Point mutations in a minibinder against an archease domain-containing protein

The target is an archease domain-containing protein from the Parcubacteria group, or possibly one domain of it, with the sequence: MFTLHPAVYNELMEQRFEIIGGDTGTRMRVWGNSVKDLFLNALSGVAAFLKPEILEAEKKEKPIRQKIEVKAVDLNSLLIEFLSESLTQSDIHGALFHAVSFKDFGDNFLKGTLSGFKAGEFANDIKAISDSEVDIKKNPATGMYETILVFDV

The starting binder is a 64-residue miniprotein: MREEVDRILDEFGIENPDVRETARELAEKVGVERVYEIAAEPPHNPQTAVAERARALLRYAPEQ

Predicted structure:
Amino acid sequence: MFTLHPAVYNELMEQRFEIIGGDTGTRMRVWGNSVKDLFLNALSGVAAFLKPEILEAEKKEKPIRQKIEVKAVDLNSLLIEFLSESLTQSDIHGALFHAVSFKDFGDNFLKGTLSGFKAGEFANDIKAISDSEVDIKKNPATGMYETILVFDV
Amino acid sequence: MREEVDRILDEFGIENPDVRETARELAEKVGVERVYEIAAEPPHNPQTAVAERARALLRYAPEQ
Repeated sequence: MFTLHPAVYNELMEQRFEIIGGDTGTRMRVWGNSVKDLFLNALSGVAAFLKPEILEAEKKEKPIRQKIEVKAVDLNSLLIEFLSESLTQSDIHGALFHAVSFKDFGDNFLKGTLSGFKAGEFANDIKAISDSEVDIKKNPATGMYETILVFDV
Repeated sequence: MREEVDRILDEFGIENPDVRETARELAEKVGVERVYEIAAEPPHNPQTAVAERARALLRYAPEQ
């Protein structure tokens, strides 16, 4: 009866993603002021799922940056490829990437730089990001772009 | 052994040099057949099959 309303809680934490389905099955709702912002928030949400204590861990670890370039047939596929490539780069470098700066961004192509830190073990794992529920749409009630992402863990 | 690993990697579309070298090192420790088994696992998402296979190989890297 005496809990913070979800919208108030999200505002206090300043995050634009919400993990749904608890520890055993994971879906993530993500939103943003623009499609590019949605991509940024999706990467942040993936990273937060993998290692919830990002801010504390980043202060103690070696920073790392990695160029990223992906192509896809449409925007929904581009988001999936972007997140999948970010996970691959994490495995290659033993790092957690949680931020991105885009140089080029369109419906079928993006290029930018991932930012993160050398990381040890993660709290969770993502084997793949499913394409089954991705559908980036502008919410007419809020004016924000949003989608659901399904993690195969 | 090295040529056989490269053929497997080509079959599954793995081009990243770091991933390819990790797979070659893995084959030296666990055998080419095991590398093939890892790469041949059905993907969870066919759209990202190459990335999933690369990650599977990276995660089975020999203990260092």

The site combines a helical surface of the target, running from Ser77 to His93, with a neighbouring stretch of strand and loop from Asp125 to Asp131 and the nearby Asp152. The binder meets it with Asp18 and Val19 of its second helix, a loop spanning His44 to Thr48, and one face of its fourth helix. Every residue numbered above 64 belongs to the target, and all mutations are in the binder. Each mutant is compared with its parent, the best design up to that point.

All structures and binding outcomes here are computed, and none has been measured.

With alanine in place of Glu11 and isoleucine in place of Thr48, predicted binding weakens sharply. Glu11, in the first helix, has no lasting contact with the target, whereas Thr48 rests against the target's Ser84. The mutant cannot be placed reliably on the target. Exchanging a hydroxyl for extra hydrocarbon may suit this polar spot poorly, but the effects of the two mutations cannot be separated.

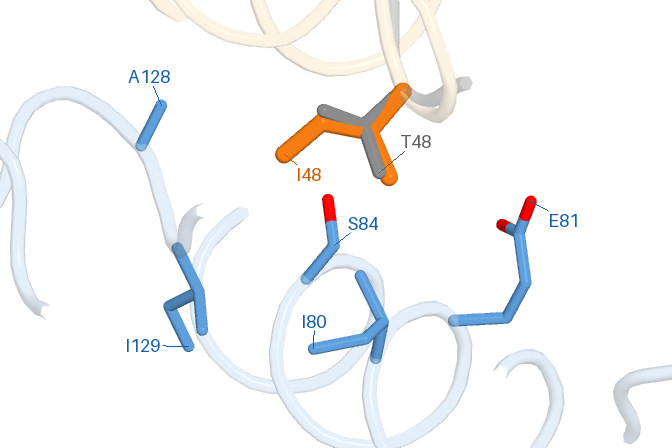
Isoleucine in place of Thr48, overlaid on the parent's pose near Ser84, with the old side chain gray, the new one orange and target residues blue. Dashes in these pictures mark polar contacts in a single prediction; a bond that most other predictions lack is treated as absent in the text.

Per the model, asparagine in place of Arg55 probably lowers affinity for the target by a wide margin. From the fourth helix, Arg55 lies against Leu87, Thr88 and Asp91, forms a salt bridge with Asp91 and hydrogen bonds to the backbone of Ile126. It thus ties together both halves of the site. Asparagine is short and neutral, which plausibly explains why no convincing complex emerges.

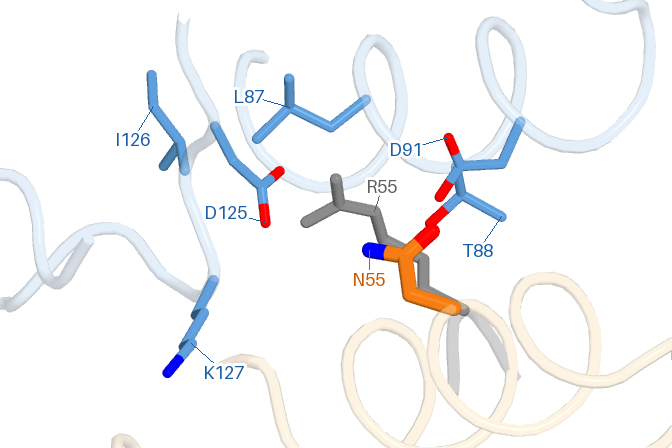
Asparagine in place of Arg55, overlaid on the parent's pose beside Leu87, Thr88, Asp91 and Ile126.

With serine in place of Gln47 and phenylalanine in place of Arg55, the computed affinity falls steeply. Gln47 extends from the loop to touch Ser77, Ile80 and Glu81, hydrogen bonding to Glu81 and to the backbone of Ser77. Serine is probably too short to do the same, and phenylalanine offers Asp91 bulk without charge. Either change could account for the loss of a defined binding mode.

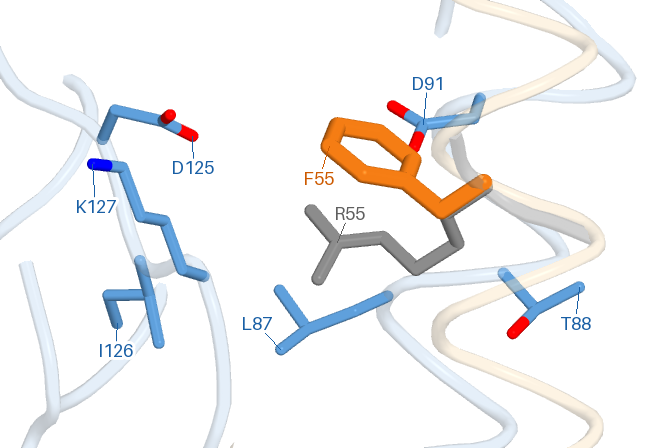
Phenylalanine in place of Arg55, overlaid on the parent's pose among Leu87, Thr88, Asp91 and Ile126.

For tryptophan in place of Asp18 together with glutamine in place of Arg55, predicted binding is much lower. Asp18 leans on the target's Ile92, but the mutant's position is too uncertain to show whether tryptophan does so too. Glutamine keeps some of arginine's length and can donate hydrogen bonds, yet it cannot form a salt bridge. The result fits a need for arginine at 55, although the tryptophan may share the blame.

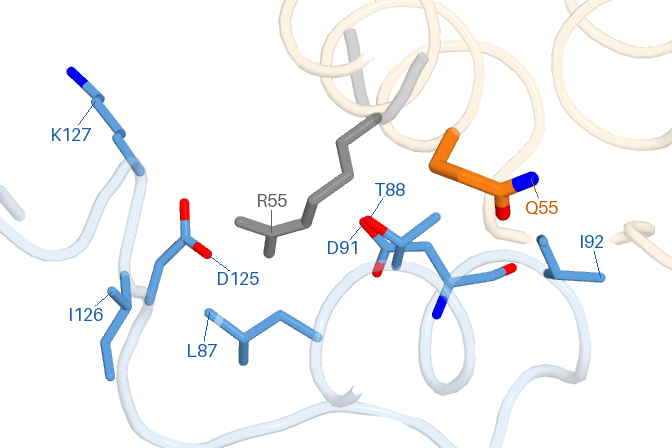
Glutamine in place of Arg55, overlaid on the parent's pose near Asp91, Asp125 and Ile126.

In this binder, glutamate in place of Asp18 and arginine in place of His44 boost predicted binding. Glu18 touches Ile92 just as the aspartate does. Arg44 keeps the histidine's contacts with Lys127, Ala128 and Asp152 and adds a salt bridge to Asp152. That ion pair is the likeliest source of the gain, though the two mutations are not tested apart. Both are carried forward in the new parent.

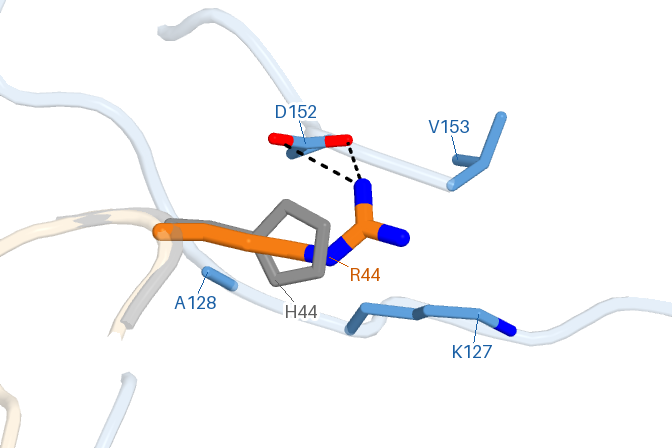
Arginine in place of His44, with Lys127, Ala128 and Asp152 of the target.

When glycine in place of Asn45 and tyrosine in place of Arg59 are introduced into the parent, modelled binding is greatly weakened. Asn45 hydrogen bonds to the backbone of Ile129, and Arg59 forms salt bridges with both Asp91 and Asp125. Glycine may loosen the loop, while tyrosine removes a positive charge from between two carboxylates. No dependable arrangement of the two proteins remains, and either mutation could be responsible.

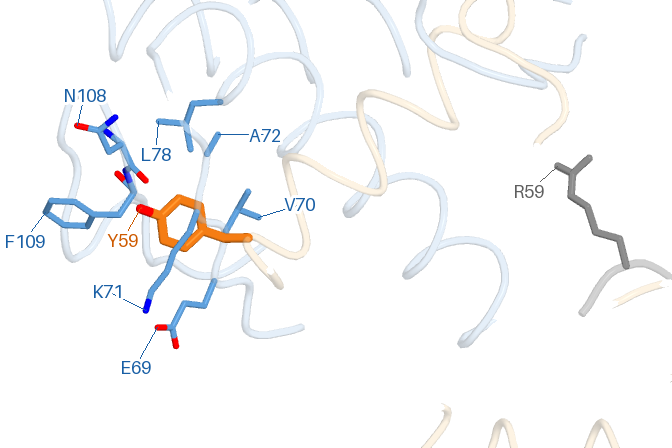
Tyrosine in place of Arg59, overlaid on the parent's pose, with target residues including Glu69, Lys71, Leu78 and Phe109.

With isoleucine in place of Ala51, predicted binding weakens severely. Ala51, on the fourth helix, only grazes the hydroxyl-bearing Ser84 and Thr88. Filling such a gap might seem attractive, but the mutant has no well-defined place on the target. Isoleucine branches close to the backbone and its side chain cannot hydrogen bond, so it probably crowds these polar groups without giving them a partner.

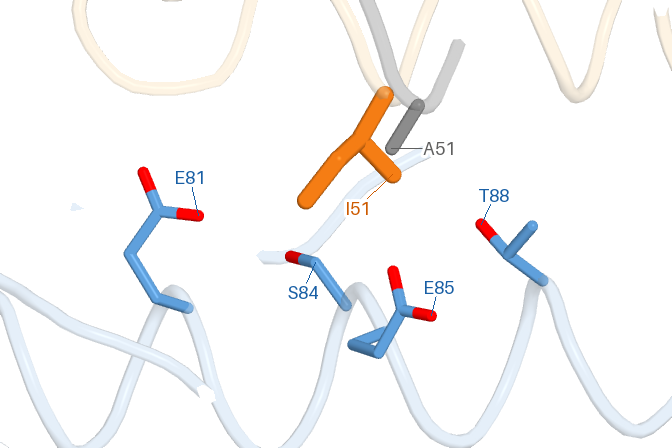
Isoleucine in place of Ala51, facing Glu81, Ser84, Glu85 and Thr88.

Per the model, lysine in place of Gln47 and arginine in place of Glu52 probably lower affinity substantially. Lysine gives up the amide that hydrogen bonds to Ser77 and Glu81. Glu52 rests on Ala128, close to the target's Lys127, where a reversal of charge may be unwelcome. The complex becomes uncertain, which suggests that positive charge is not useful everywhere on this largely acidic site.

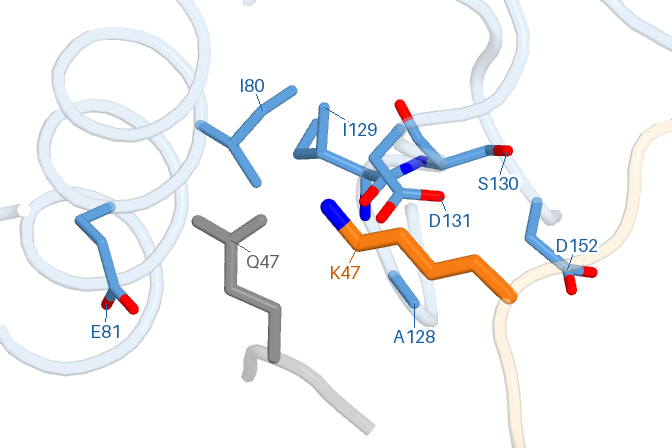
Lysine in place of Gln47, overlaid on the parent's pose near Ile80, Glu81 and Asp131.

With lysine in place of Arg44, the expected affinity falls markedly. Lys44 still touches Ala128 and Asp152, but it loses both the salt bridge and the contact with Lys127. Positive charge alone is evidently not enough. Histidine and arginine each end in a flat group and each touches Lys127, so shape may matter here, with arginine's guanidinium also well placed to pair with Asp152.

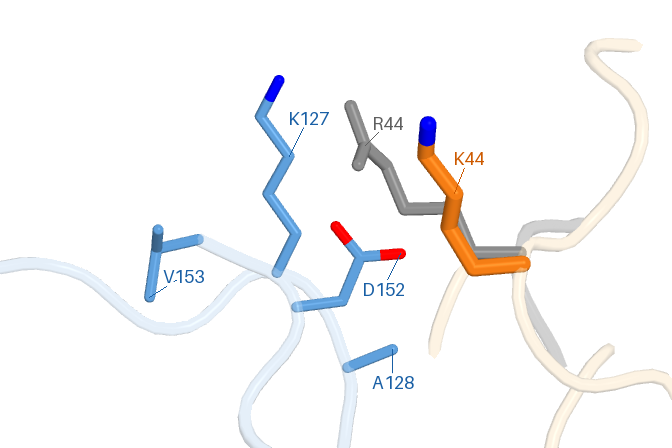
Lysine in place of Arg44, beside Lys127, Ala128 and Asp152.

For arginine in place of Glu52 combined with histidine in place of Arg59, computed binding is far lower. The mutant cannot be docked with any certainty. Histidine is shorter than arginine and mostly neutral, so it is unlikely to bridge Asp91 and Asp125. Arg52 again reverses the charge next to Ala128, and its share of the loss remains unknown.

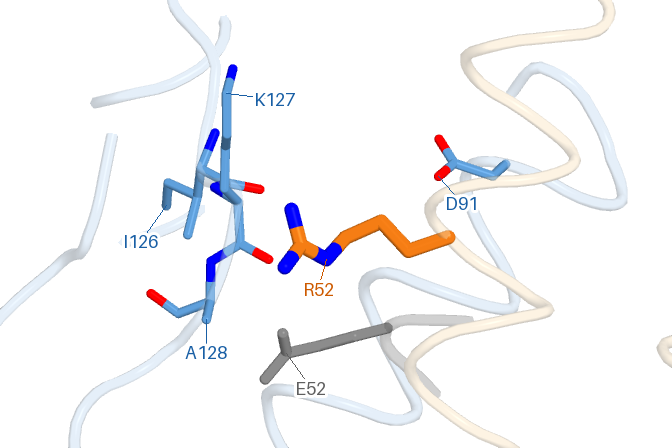
Arginine in place of Glu52, overlaid on the parent's pose near Lys127 and Ala128.

In this binder, phenylalanine in place of Ala54 strongly reduces predicted binding. Ala54 makes no consistent contact with the target, so lost contacts do not explain why the mutant lacks a reliable binding mode. One possibility is that the large ring disturbs the seating of the fourth helix, right beside Arg55.

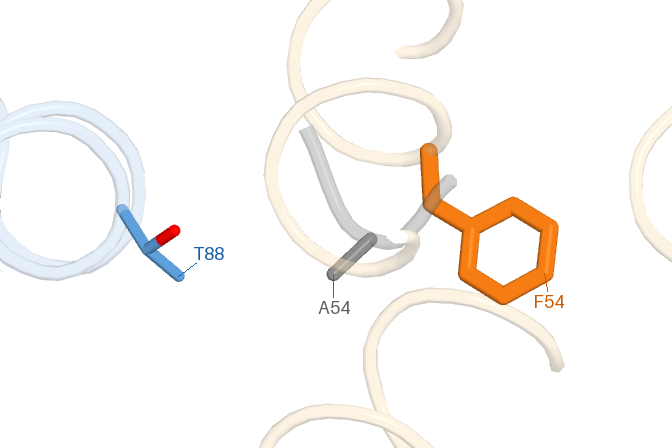
Phenylalanine in place of Ala54, overlaid on the parent's pose near Thr88.

When aspartate in place of Asn16 and glycine in place of Ala51 are introduced, predicted binding is much weakened. Asn16, in the loop before the second helix, just brushes Gln89 and Ile92, and Ala51 is equally marginal against Ser84 and Thr88. These slight contacts hardly explain why the complex is no longer well defined. Glycine may destabilize the helix, or the added carboxylate may be repelled by the acidic site.

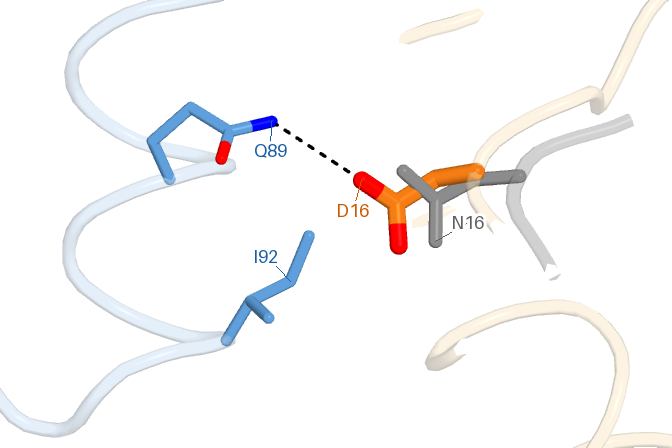
Aspartate in place of Asn16, with Gln89 and Ile92 of the target.

With asparagine in place of Ala51, predicted binding improves. Where alanine scarcely reaches the target, Asn51 sits against Ser84 and hydrogen bonds to Ser84, Glu85 and Thr88, although Gln47 loses its packing against Glu81. Asparagine is not much smaller than isoleucine, so the contrast between them probably reflects polarity and shape, with the amide supplying the partners these target groups lack. Asn51 joins Glu18 and Arg44 in the parent.

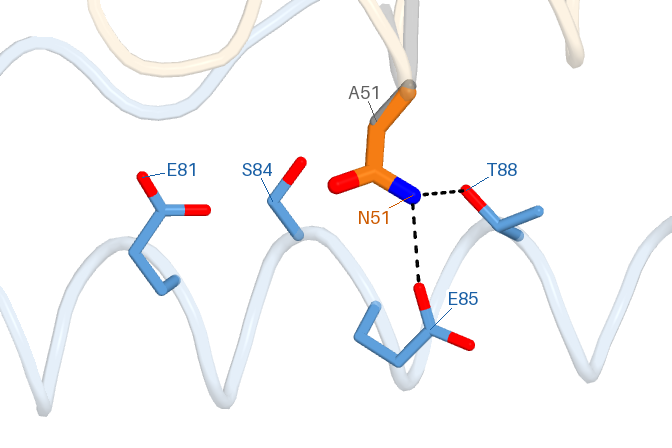
Asparagine in place of Ala51, among Glu81, Ser84, Glu85 and Thr88.

Per the model, tyrosine in place of Arg24 probably does not alter affinity appreciably. The position lies on the second helix, and neither side chain keeps in touch with the target, so little change is to be expected. The parent retains Arg24.

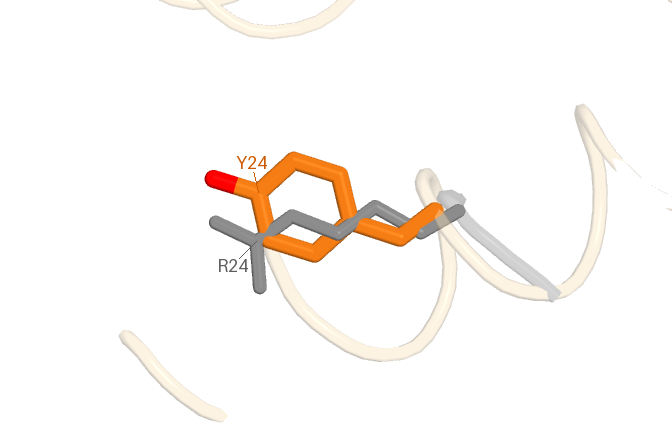
Tyrosine in place of Arg24, with no target residue close enough to be drawn.

With serine in place of Asn16 and isoleucine in place of Glu52, the modelled affinity falls a long way. Serine shortens a residue at the rim near Gln89 and Ile92, and isoleucine removes the carboxylate of the residue lying on Ala128. No trustworthy complex results. Glutamate may contribute more than its single contact suggests, perhaps through attraction to Lys127, but Ser16 cannot be excluded as the cause.

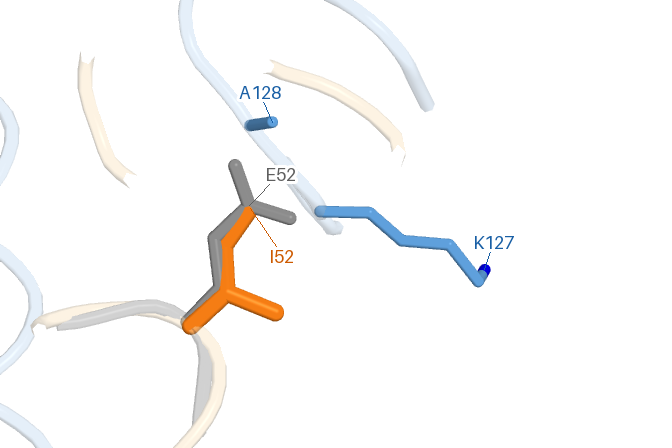
Isoleucine in place of Glu52, overlaid on the parent's pose beside Lys127 and Ala128.

For arginine in place of Pro62, predicted binding is higher. Pro62, at the end of the fourth helix, has no regular contact with the target, whereas Arg62 hydrogen bonds to the backbone of Asp91. At the far end of the interface, Gln47 regains its packing against Glu81. The long side chain appears to extend the binding face, and removing proline may also steady the helix. Arg62 is kept in the parent.

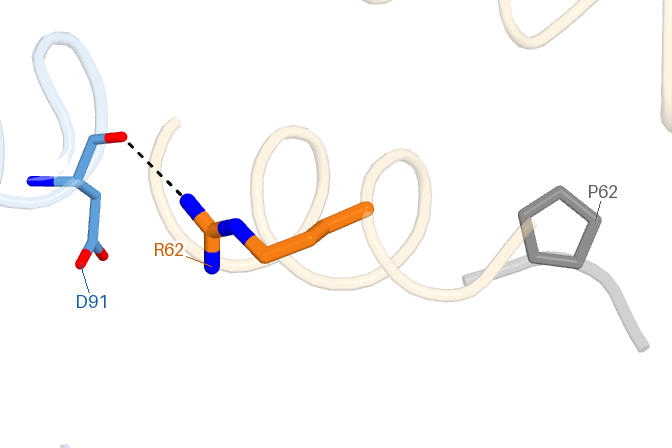
Arginine in place of Pro62 near the target's Asp91, with the earlier binder overlaid on the new pose.

In this binder, glutamate in place of Gln47 and tyrosine in place of Glu52 greatly reduce predicted binding. Glutamate has nearly the shape of glutamine, but it lacks the amide hydrogens to donate to Ser77 and Glu81 and brings a like charge toward the latter. Tyrosine sets a large neutral ring where Glu52 meets Ala128. The mutant's placement is unresolved, and neither mutation can be singled out.

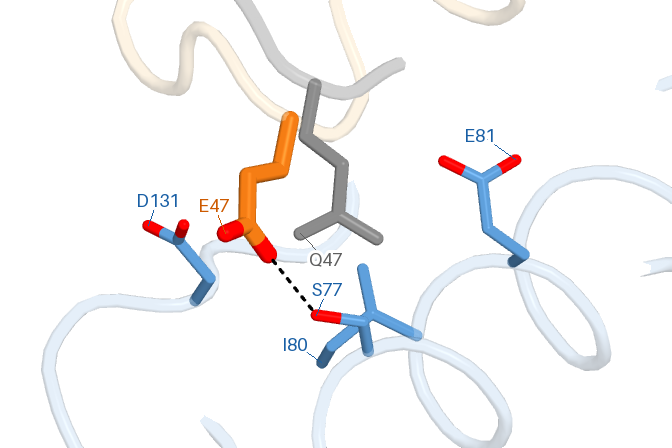
Glutamate in place of Gln47, near Ser77, Ile80, Glu81 and Asp131.

The best design overall carries Glu18, Arg44, Asn51 and Arg62. It is predicted to bind far better than the starting binder, through a well-defined interface. In this complex Asn51 keeps its hydrogen bonds to Ser84 and Thr88, and Arg55 pairs with Asp125 as well as Asp91. Its sequence is: MREEVDRILDEFGIENPEVRETARELAEKVGVERVYEIAAEPPRNPQTAVNERARALLRYAREQ

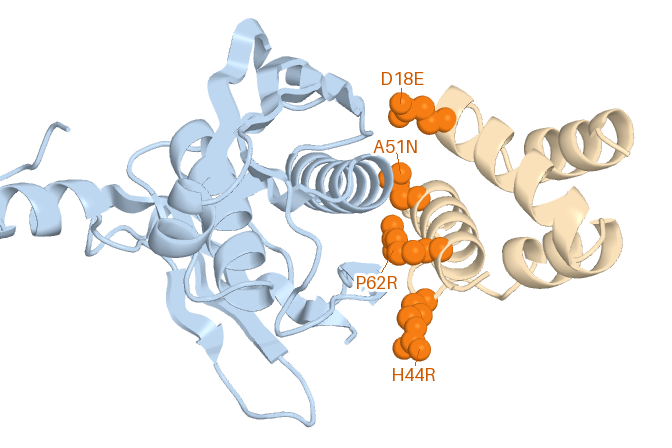
The whole final complex, with the target pale blue, the binder pale orange and the side chains that differ from the start as orange spheres.

The predictions favor a binder that meets this target with well-placed arginines and amides. Arg55 and Arg59 face Asp91 and Asp125, Arg44 pairs with Asp152, and Arg62 reaches the backbone of Asp91. Asn51 serves the hydroxyls of Ser84 and Thr88, Gln47 engages Ser77 and Glu81, and Asn45 holds the backbone of Ile129. Glu18, Val19 and Leu58 cover the hydrophobic Ile92, while Thr48 and Glu52 rest on Ser84 and Ala128.

Single mutations give the firmest guidance, favoring arginine at 44, 55 and 62, asparagine at 51 and a small residue at 54. Asn16, Asn45, Gln47, Thr48, Glu52 and Arg59 also seem worth keeping, though each is changed only alongside another residue. The changes the predictions most clearly disfavor are lysine at 44, a short neutral side chain at 55, and bulky nonpolar groups at 51 or 54.